The target was a stress-response A/B barrel domain-containing protein from Actinomycetes.

Target sequence: MITHTMLVSFADPIPDEELERFVSDIENAMADTGVVRRFHAQRHIAVDGEQAIPAFIATAVLQFEVSSEADLATLFAAPGASPVIHTWQARRPYRVAWVNHETSA

Starting nanobody, numbered sequentially along the chain: QVQLQESGGGLVQPGGSLRLSCAASGFDLSDFMMSWVRQAPGEGREWVSSIDVNFGTVYYADSVKGRFTIARDNVKNTLYLLMDSLKSDDTAVYYCAREDRKYGTILSWGQGTQVTVSS

The two are predicted to dock like this:
């Protein structure tokens, strides 16, 4: 099992309802590849004073579990995701950090 | 140093055609995913089309599929949007954007060019 972990950081504060729509839209676009076995998403929990630390602080984490490196490549090429990604970038600009790693138990 | 300059907008009747250009300087256009984004007065920004670095794969919003064509000329370092069968709903300022590849993070914008479709 391999997990694609996506950390997303919106440039401006995003309403909870809009964040839920973003997560759902990305999940659906990635699920259309047929290779996603499990999906997890969690919101950032803020800590007082975190803004004083020069770091990438994400708004949410999205995780996609796939069975193999071949499935990971299919997920990464997801052609149906591009319209969703670009629609959201135009609407509410965000930055992404991501990593592919072995799935924890 | 990075600059994007859009041109080719104007007033056109419904059903008409326009070609927008985006001249890039300070970077090689072929090294980045490039997009067209539009904004109508009083509305949010709407993604229109993108062209990827790899093999020039192109993507379109559903609202413009079959009517618009994105293209690039690597010799002239220029991005194009060929717009056919224009509708009043296409009236907007059109922006050229330079993006990173995977998640479309916008690195720079042009100043925009106005397209007005009116009968």
């Amino acid at each position: 099992m391999i997990t694609h972990t996506m950390l997303v950081s919106f440039a401006d504060p995003i309403p909870d309802e809009e964040l839920e729509r973003f997560v759902s839209d990305i999940e659906n676009a990635m699920a259309d590849t047929g290779v996603v076995r499990r999906f997890h998403a969690q919101r950032h929990i803020a800590v007082d004073g975190e803004q004083a630390i020069p770091a990438f602080i994400a708004t949410a984490v999205l995780q996609f579990e796939v069975s193999s490196e071949a499935d990971l490549a299919t997920l990464f090429a997801a052609p149906g995701a591009s319209p969703v990604i670009h629609t959201w970038q135009a609407r509410r600009p965000y930055r992404v950090a991501w990593v592919n790693h072995e799935t924890s138990a | 140093q990075v600059q994007l300059q859009e041109s080719g907008g104007g007033l056109v009747q419904p059903g008409g055609s326009l070609r927008l250009s985006c001249a890039a300087s300070g970077f090689d256009l072929s090294d980045f995913m490039m997009s067209w984004v539009r904004q109508a007065p009083g509305e949010g920004r709407e993604w229109v089309s993108s062209i990827d670095v790899n093999f020039g794969t192109v993507y379109y919003a559903d609202s413009v599929k079959g009517r618009f064509t994105i293209a690039r000329d690597n010799v002239k370092n220029t991005l194009y949007l060929l717009m056919d069968s224009l509708k009043s709903d296409d009236t907007a300022v059109y922006y050229c954007a330079r993006e990173d590849r995977k998640y479309g993070t916008i690195l720079s914008w042009g100043q925009g060019t106005q397209v007005t479709v009116s009968s």

All structures and outcomes described here were computed by a predictive model, and real binding may differ.

## Trial 1: S35K and G104Q

Two small binder residues were enlarged: Ser35 in CDR1, which grazed target His86, and Gly104 in CDR3, which grazed target Ile85, His86 and Gln89. The variant ranked lower than the starting baseline and was dropped. It could not be placed reliably on the target, perhaps because long side chains crowded this helix.

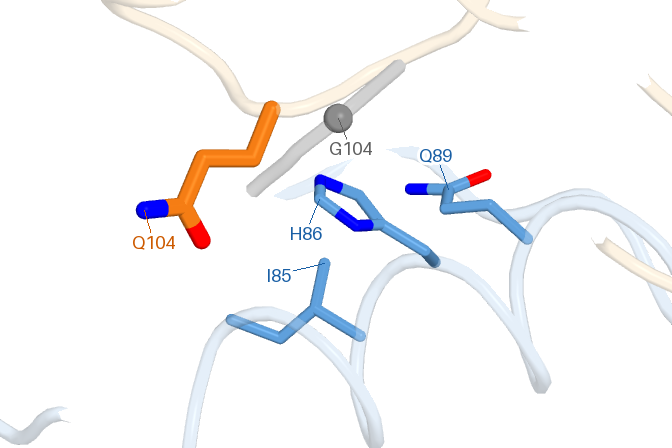
G104Q is shown with target Ile85, His86 and Gln89, the old residue in gray, the new in orange and the target's in blue. Here and below, any dashes link polar atoms that lie close in one sampled model; a bond that most other predictions lack is treated as absent in the text.

## Trial 2: K102Y

Lys102 in the binder's CDR3, which rested against target Phe76, became tyrosine. Predicted affinity rose, and the edit entered the baseline. Tyr102 met the same partner, so the gain probably came from an aromatic ring suiting phenylalanine better than a flexible, charged chain did.

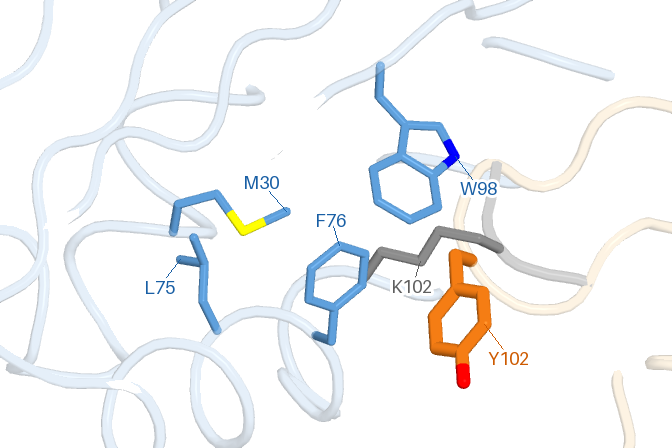
K102Y is shown with target Met30, Leu75, Phe76 and Trp98.

## Trial 3: G104S and T105Y

Serine replaced binder Gly104, which lightly touched target Ile85 and Gln89, and tyrosine replaced Thr105, which lay against target Arg95. The pair was predicted to be harmful and was discarded. No dependable complex emerged. Either added bulk or the loss of glycine's backbone freedom could have disturbed CDR3.

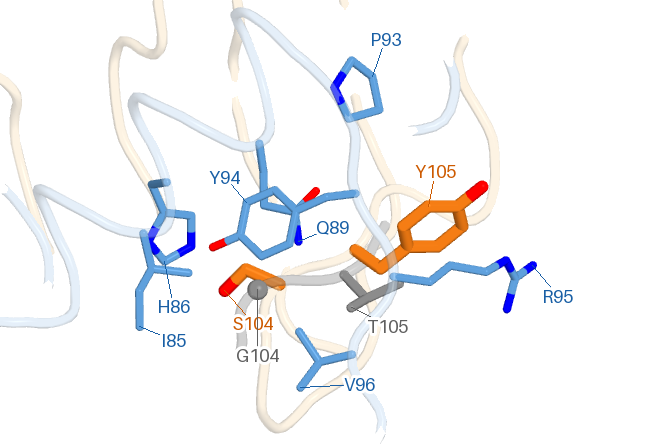
T105Y and G104S appear with target residues including Ile85, Gln89 and Arg95.

## Trial 4: Y103G and G104S

Binder Tyr103 hydrogen-bonded to target His4, packed against Met6, Val96 and Trp98, and bonded through its backbone to Gln89. It became glycine, while its neighbour Gly104 again became serine. Predicted affinity fell sharply, and the baseline stood. The binding geometry was uncertain, but removing the ring plausibly cost hydrophobic packing, on top of any penalty from serine.

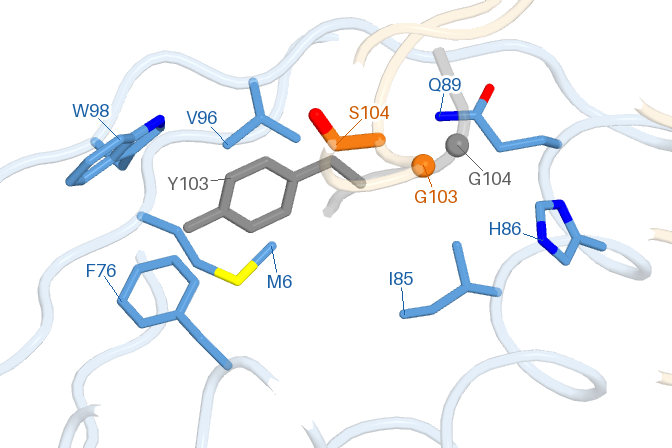
Y103G and G104S are overlaid on the earlier pose, with target residues including Met6, Val96 and Trp98.

## Trial 5: Y103L and T105R

Leucine replaced binder Tyr103 at that hydrophobic patch, and arginine replaced Thr105 beside target Arg95. The design ranked far lower and was set aside, with no trustworthy placement. Repulsion between the arginines was one possible cause, and a poor fit of leucine another.

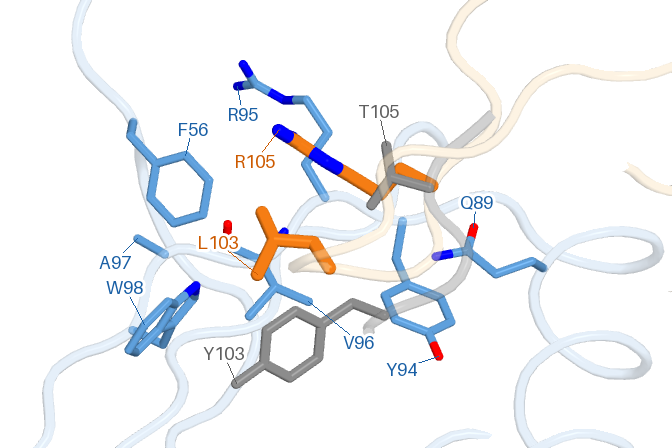
Y103L and T105R are overlaid on the earlier pose, with target residues including Arg95, Val96 and Trp98.

## Trial 6: Y103R and G104E

Charged residues replaced binder Tyr103, at the hydrophobic patch, and Gly104, beside target Ile85 and Gln89. Together they were predicted to be very harmful, and neither was kept. The model found no convincing arrangement, possibly because burying charges near nonpolar residues strips away their water with little compensation.

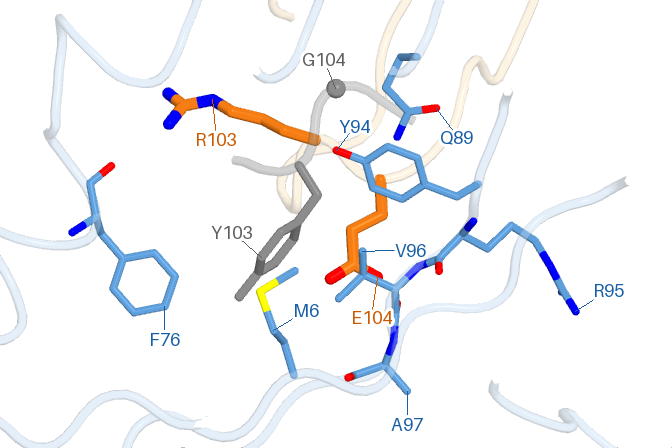
Y103R and G104E are overlaid on the earlier pose, with target residues including Met6, Gln89 and Val96.

## Trial 7: M33D and E99D

Two binder residues facing target His86 became aspartate: Met33 in CDR1, which packed against it, and Glu99 in CDR3, which hydrogen-bonded to it. The variant ranked higher and became the baseline. Asp33 had no lasting contact and Asp99 only packed against His86, while binder Thr105 gained a hydrogen bond to target Gln89. CDR3 may have settled more favorably, although the contacts did not clearly explain the gain or single out either edit.

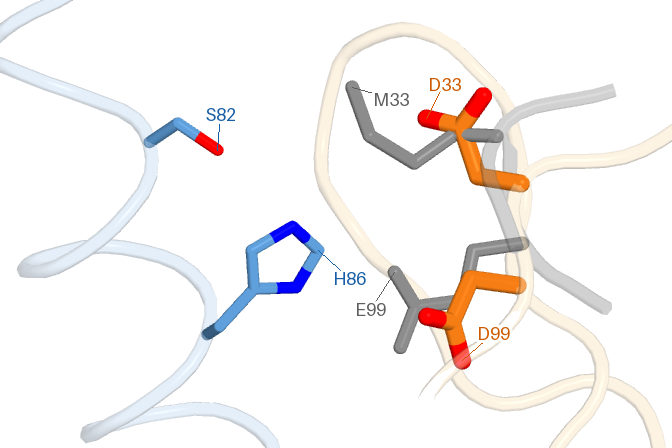
E99D and M33D appear with target Ser82 and His86.

## Trial 8: D99Y and Y103F

Binder Asp99, against target His86, became tyrosine, and Tyr103, bonded to target His4, lost its hydroxyl. Predicted affinity fell, so the baseline stayed.

Tyr99 met target His86 and Gln89, while Phe103 lay against target His4, Met6, Met30, Phe76 and Ile85. Binder Asp33 gained a hydrogen bond to His86, and binder Trp47 reached target Thr87. However, position 103 lost its hydrogen bonds and binder Thr105 lost its bond to Gln89, which may have outweighed these additions.

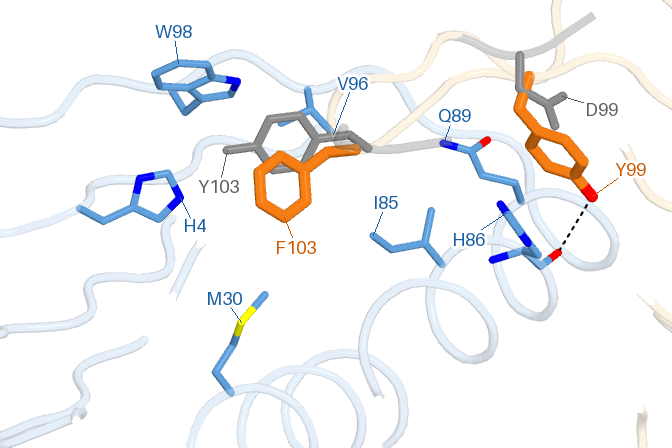
Y103F and D99Y appear with target residues including His4, His86 and Gln89.

## Trial 9: Y59V and Y103M

Tyr59 in the binder's CDR2, which covered target Ser82 and Pro83, became valine, and Tyr103 at the hydrophobic patch became methionine. This pair ranked far lower and was rejected. Its contacts could not be assigned reliably, though valine may have been too short to reach the helix.

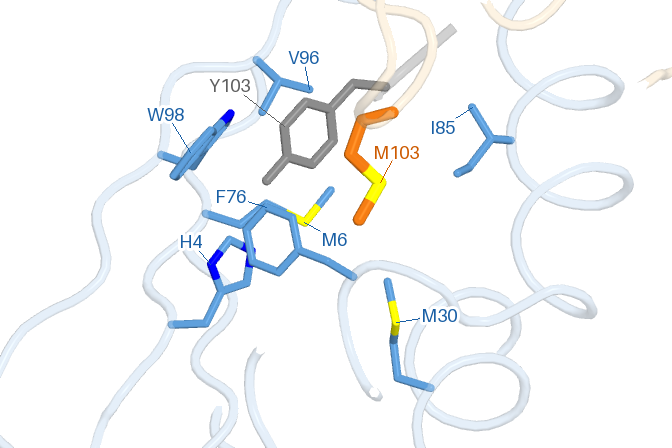
Y103M is shown with target residues including His4, Met6, Val96 and Trp98.

## Trial 10: D100L and Y103D

Leucine replaced binder Asp100, which had no persistent target contact, and aspartate replaced Tyr103 at the patch. The edits were predicted to be harmful and were dropped. Leu100 remained unengaged. Asp103 kept the backbone bond to target Gln89 and contact with Val96, but lost the ring's other partners, and binder Thr105 lost its bonds to target Gln89 and Tyr94. A charge beside nonpolar residues may have contributed.

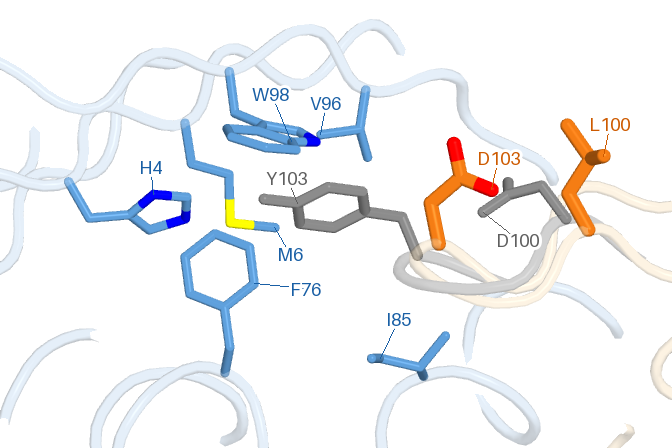
Y103D and D100L appear with target residues including Met6, Val96 and Trp98.

## Trial 11: S35R and D99N

Binder Ser35, which skimmed target His86, became arginine, and Asp99, which leaned on it, became asparagine. Predicted affinity fell steeply, leaving the baseline unchanged. No clear binding mode remained. As with lysine earlier, a long, positive side chain at position 35 may have fitted poorly, although neither was tested alone.

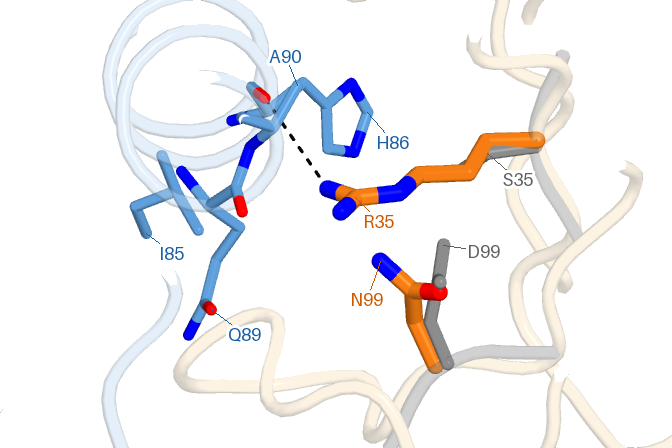
S35R and D99N appear with target Ile85, His86, Gln89 and Ala90.

## Trial 12: Y59L and G104Q

Leucine replaced binder Tyr59 over target Ser82 and Pro83, and glutamine replaced Gly104 beside target Ile85, His86 and Gln89. The variant ranked far below the baseline and was discarded. Its orientation was unresolved, but lost packing at one part of the helix and crowding at another were both plausible.

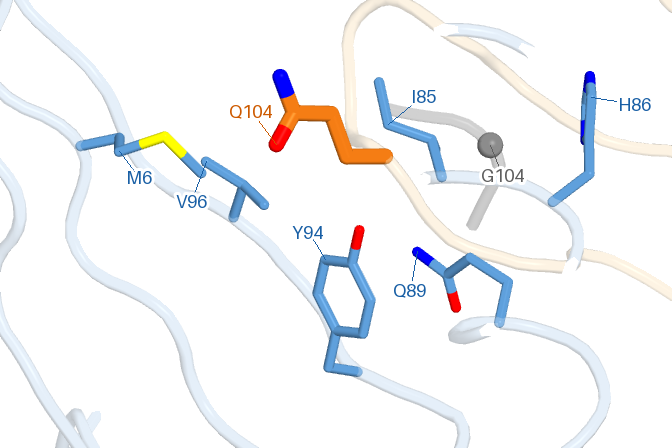
G104Q is overlaid on the earlier pose, with target residues including Ile85, His86 and Gln89.

## Trial 13: Y59S and G104S

The same helix-facing binder residues, Tyr59 and Gly104, both became serine. This was predicted to be very harmful and was not retained. Ser59 only brushed target Ser82, Pro83 and His86. Ser104 hydrogen-bonded to His86, but binder Thr105 lost its bond to the backbone of target Tyr94. The new bond apparently could not repay weaker packing and a possible shift in CDR3.

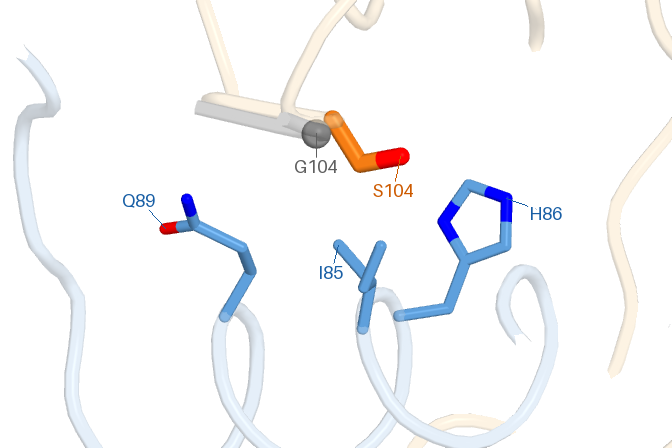
G104S is shown with target Ile85, His86 and Gln89.

## Trial 14: G104H and T105N

Histidine replaced binder Gly104 beside the helix, and asparagine replaced Thr105, which hydrogen-bonded to target Gln89 and the Tyr94 backbone. Predicted affinity fell greatly, and the baseline held. His104 pressed against target Ile85 and His86 and made a backbone bond to Gln89, while Asn105 met target Arg95 and bonded to the Val96 backbone. These altered partners suggested a displaced loop. Every replacement of Gly104 had ranked lower, though always alongside another edit.

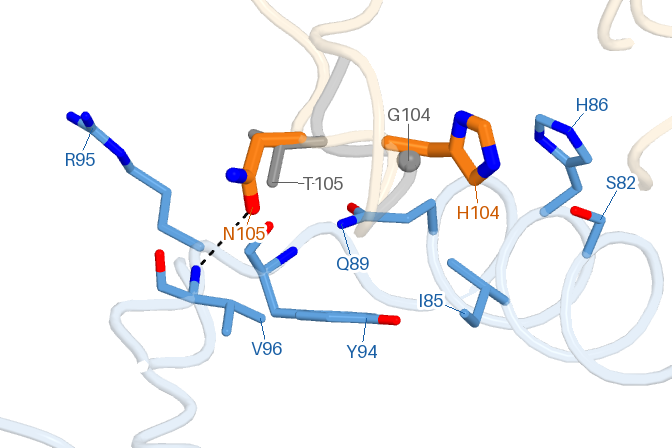
T105N and G104H appear with target residues including His86, Gln89, Arg95 and Val96.

## Trial 15: Y103T and T105E

Threonine replaced binder Tyr103 at the hydrophobic patch, and glutamate replaced Thr105, still bonded to target Gln89 and Tyr94. The pair was predicted to be helpful and joined the baseline.

Thr103 kept the backbone bond to target Gln89 and contact with Val96, showing that the ring was dispensable in this combination. Glu105 only grazed target Gln89, Tyr94 and Arg95. Elsewhere, binder Trp47 reached target Thr87, and binder Asp52 hydrogen-bonded to target Ser82. Better seating along the helix, or attraction between Glu105 and Arg95, could have explained the gain, but neither edit was isolated.

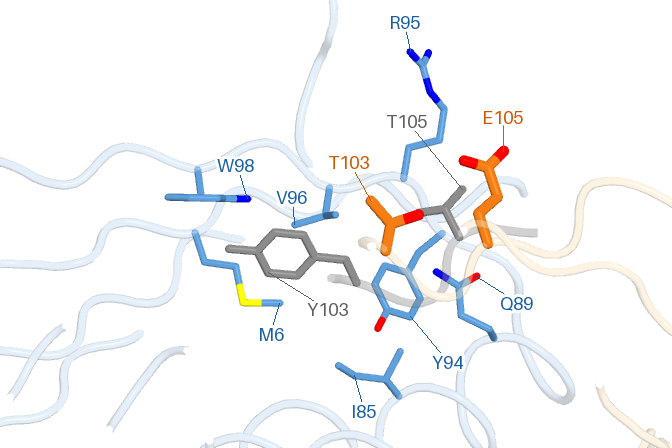
Y103T and T105E appear with target residues including Gln89, Tyr94, Arg95 and Val96.

## Trial 16: T57R

Thr57 in the binder's CDR2, which lacked a stable target contact, became arginine. The edit was predicted to be harmless but offered no advantage, so it was not adopted. Arg57 just reached target Pro79, probably too peripheral a contact to matter.

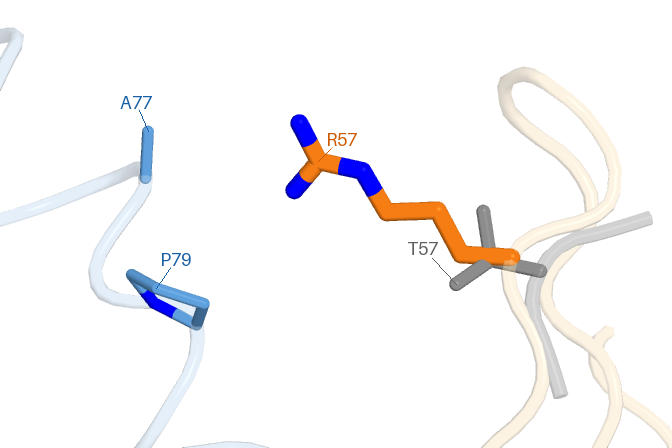
T57R is shown with target Ala77 and Pro79.

## Trial 17: S50E

Glutamate replaced Ser50 in the binder's CDR2, which both touched and hydrogen-bonded to target His86. The variant ranked far lower and was rejected. Glu50 nevertheless bonded to target Ser82 and His86. Binder Asp33 and Asp99 also gained interactions with His86, and binder Tyr59 bonded to the backbone of target Pro79. These contacts did not explain the loss; confining a larger, charged group near other acidic binder residues may have been costly.

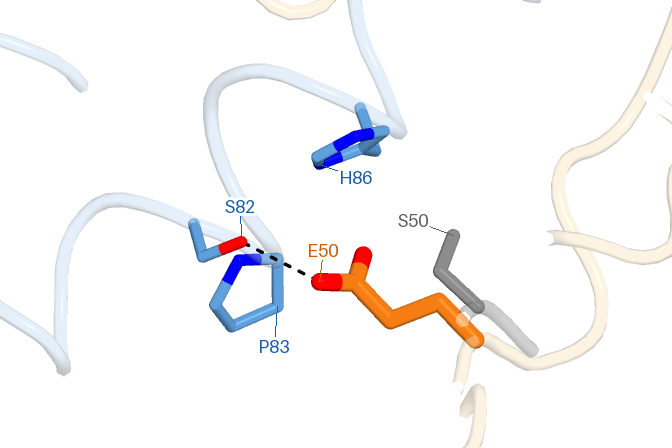
S50E is shown with target Ser82, Pro83 and His86.

## Trial 18: S50Q and T103F

Binder Ser50, at target His86, became glutamine, and Thr103, at target Gln89 and Val96, became phenylalanine. Predicted affinity fell sharply, and neither edit was kept. Gln50 bonded to target Ser82 and His86, while Phe103 retained threonine's contacts and added target His4 and Trp98. Since glutamine is neutral, size seemed a likelier shared problem at position 50 than charge, although Phe103 may also have contributed.

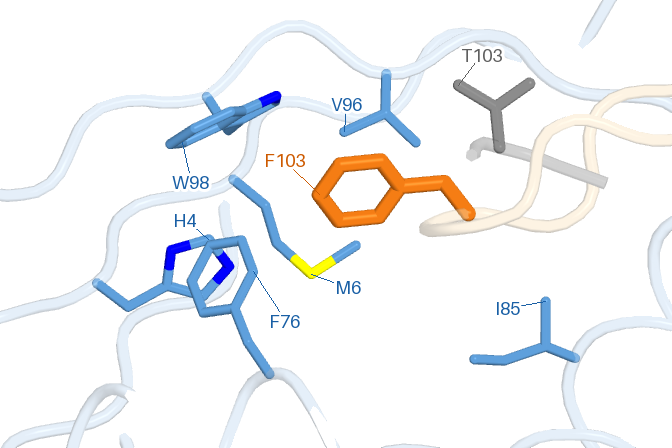
T103F is shown with target residues including His4, Val96 and Trp98.

## What the predictions favored

The best design came from trial 15 and carried M33D, E99D, K102Y, Y103T and T105E. It ranked far higher than the start, and its interface was predicted with moderate confidence.

Final sequence: QVQLQESGGGLVQPGGSLRLSCAASGFDLSDFDMSWVRQAPGEGREWVSSIDVNFGTVYYADSVKGRFTIARDNVKNTLYLLMDSLKSDDTAVYYCARDDRYTGEILSWGQGTQVTVSS

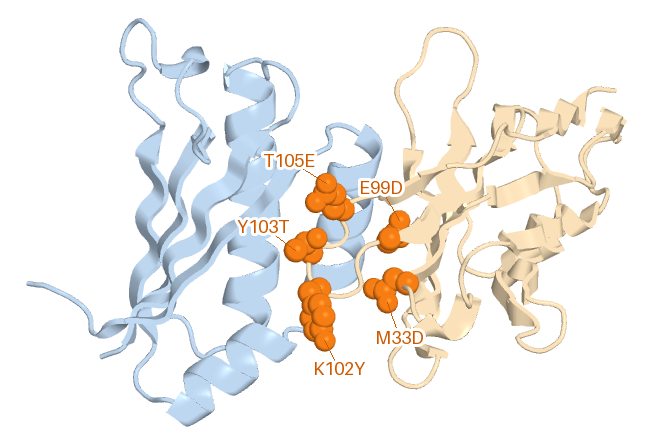
The final complex is shown with the target in pale blue, the binder in pale orange and the changed side chains as orange spheres.

The predictions favored a binder seated along the target helix from Ser82 to Ala90. Aromatic binder residues supplied broad packing, with Trp47 against target Pro83, His86 and Thr87, and Tyr59 against target Ser82 and Pro83. The binder's aliphatic Val37 and Ile106 met target Ala90. Short polar side chains supplied hydrogen bonds, from Ser50 to target His86 and from Asp52 to target Ser82. Of these binder positions, only 50 and 59 were varied.

In CDR3, the favored combination paired threonine at 103, touching target Val96 and bonding through its backbone to Gln89, with glutamate at 105. Aspartates at 33 and 99 were likewise favored as a pair. Tyrosine at 102 was the only edit predicted to help on its own, although it was not among the final interface contacts.

The predictions argued against enlarging binder Ser50 and, less directly because the edits were paired, against replacing Gly104, removing the ring at 59 or placing long, positive side chains at 35. Extra contacts were a poor guide: around target His86, compact side chains generally ranked higher than larger ones that touched more.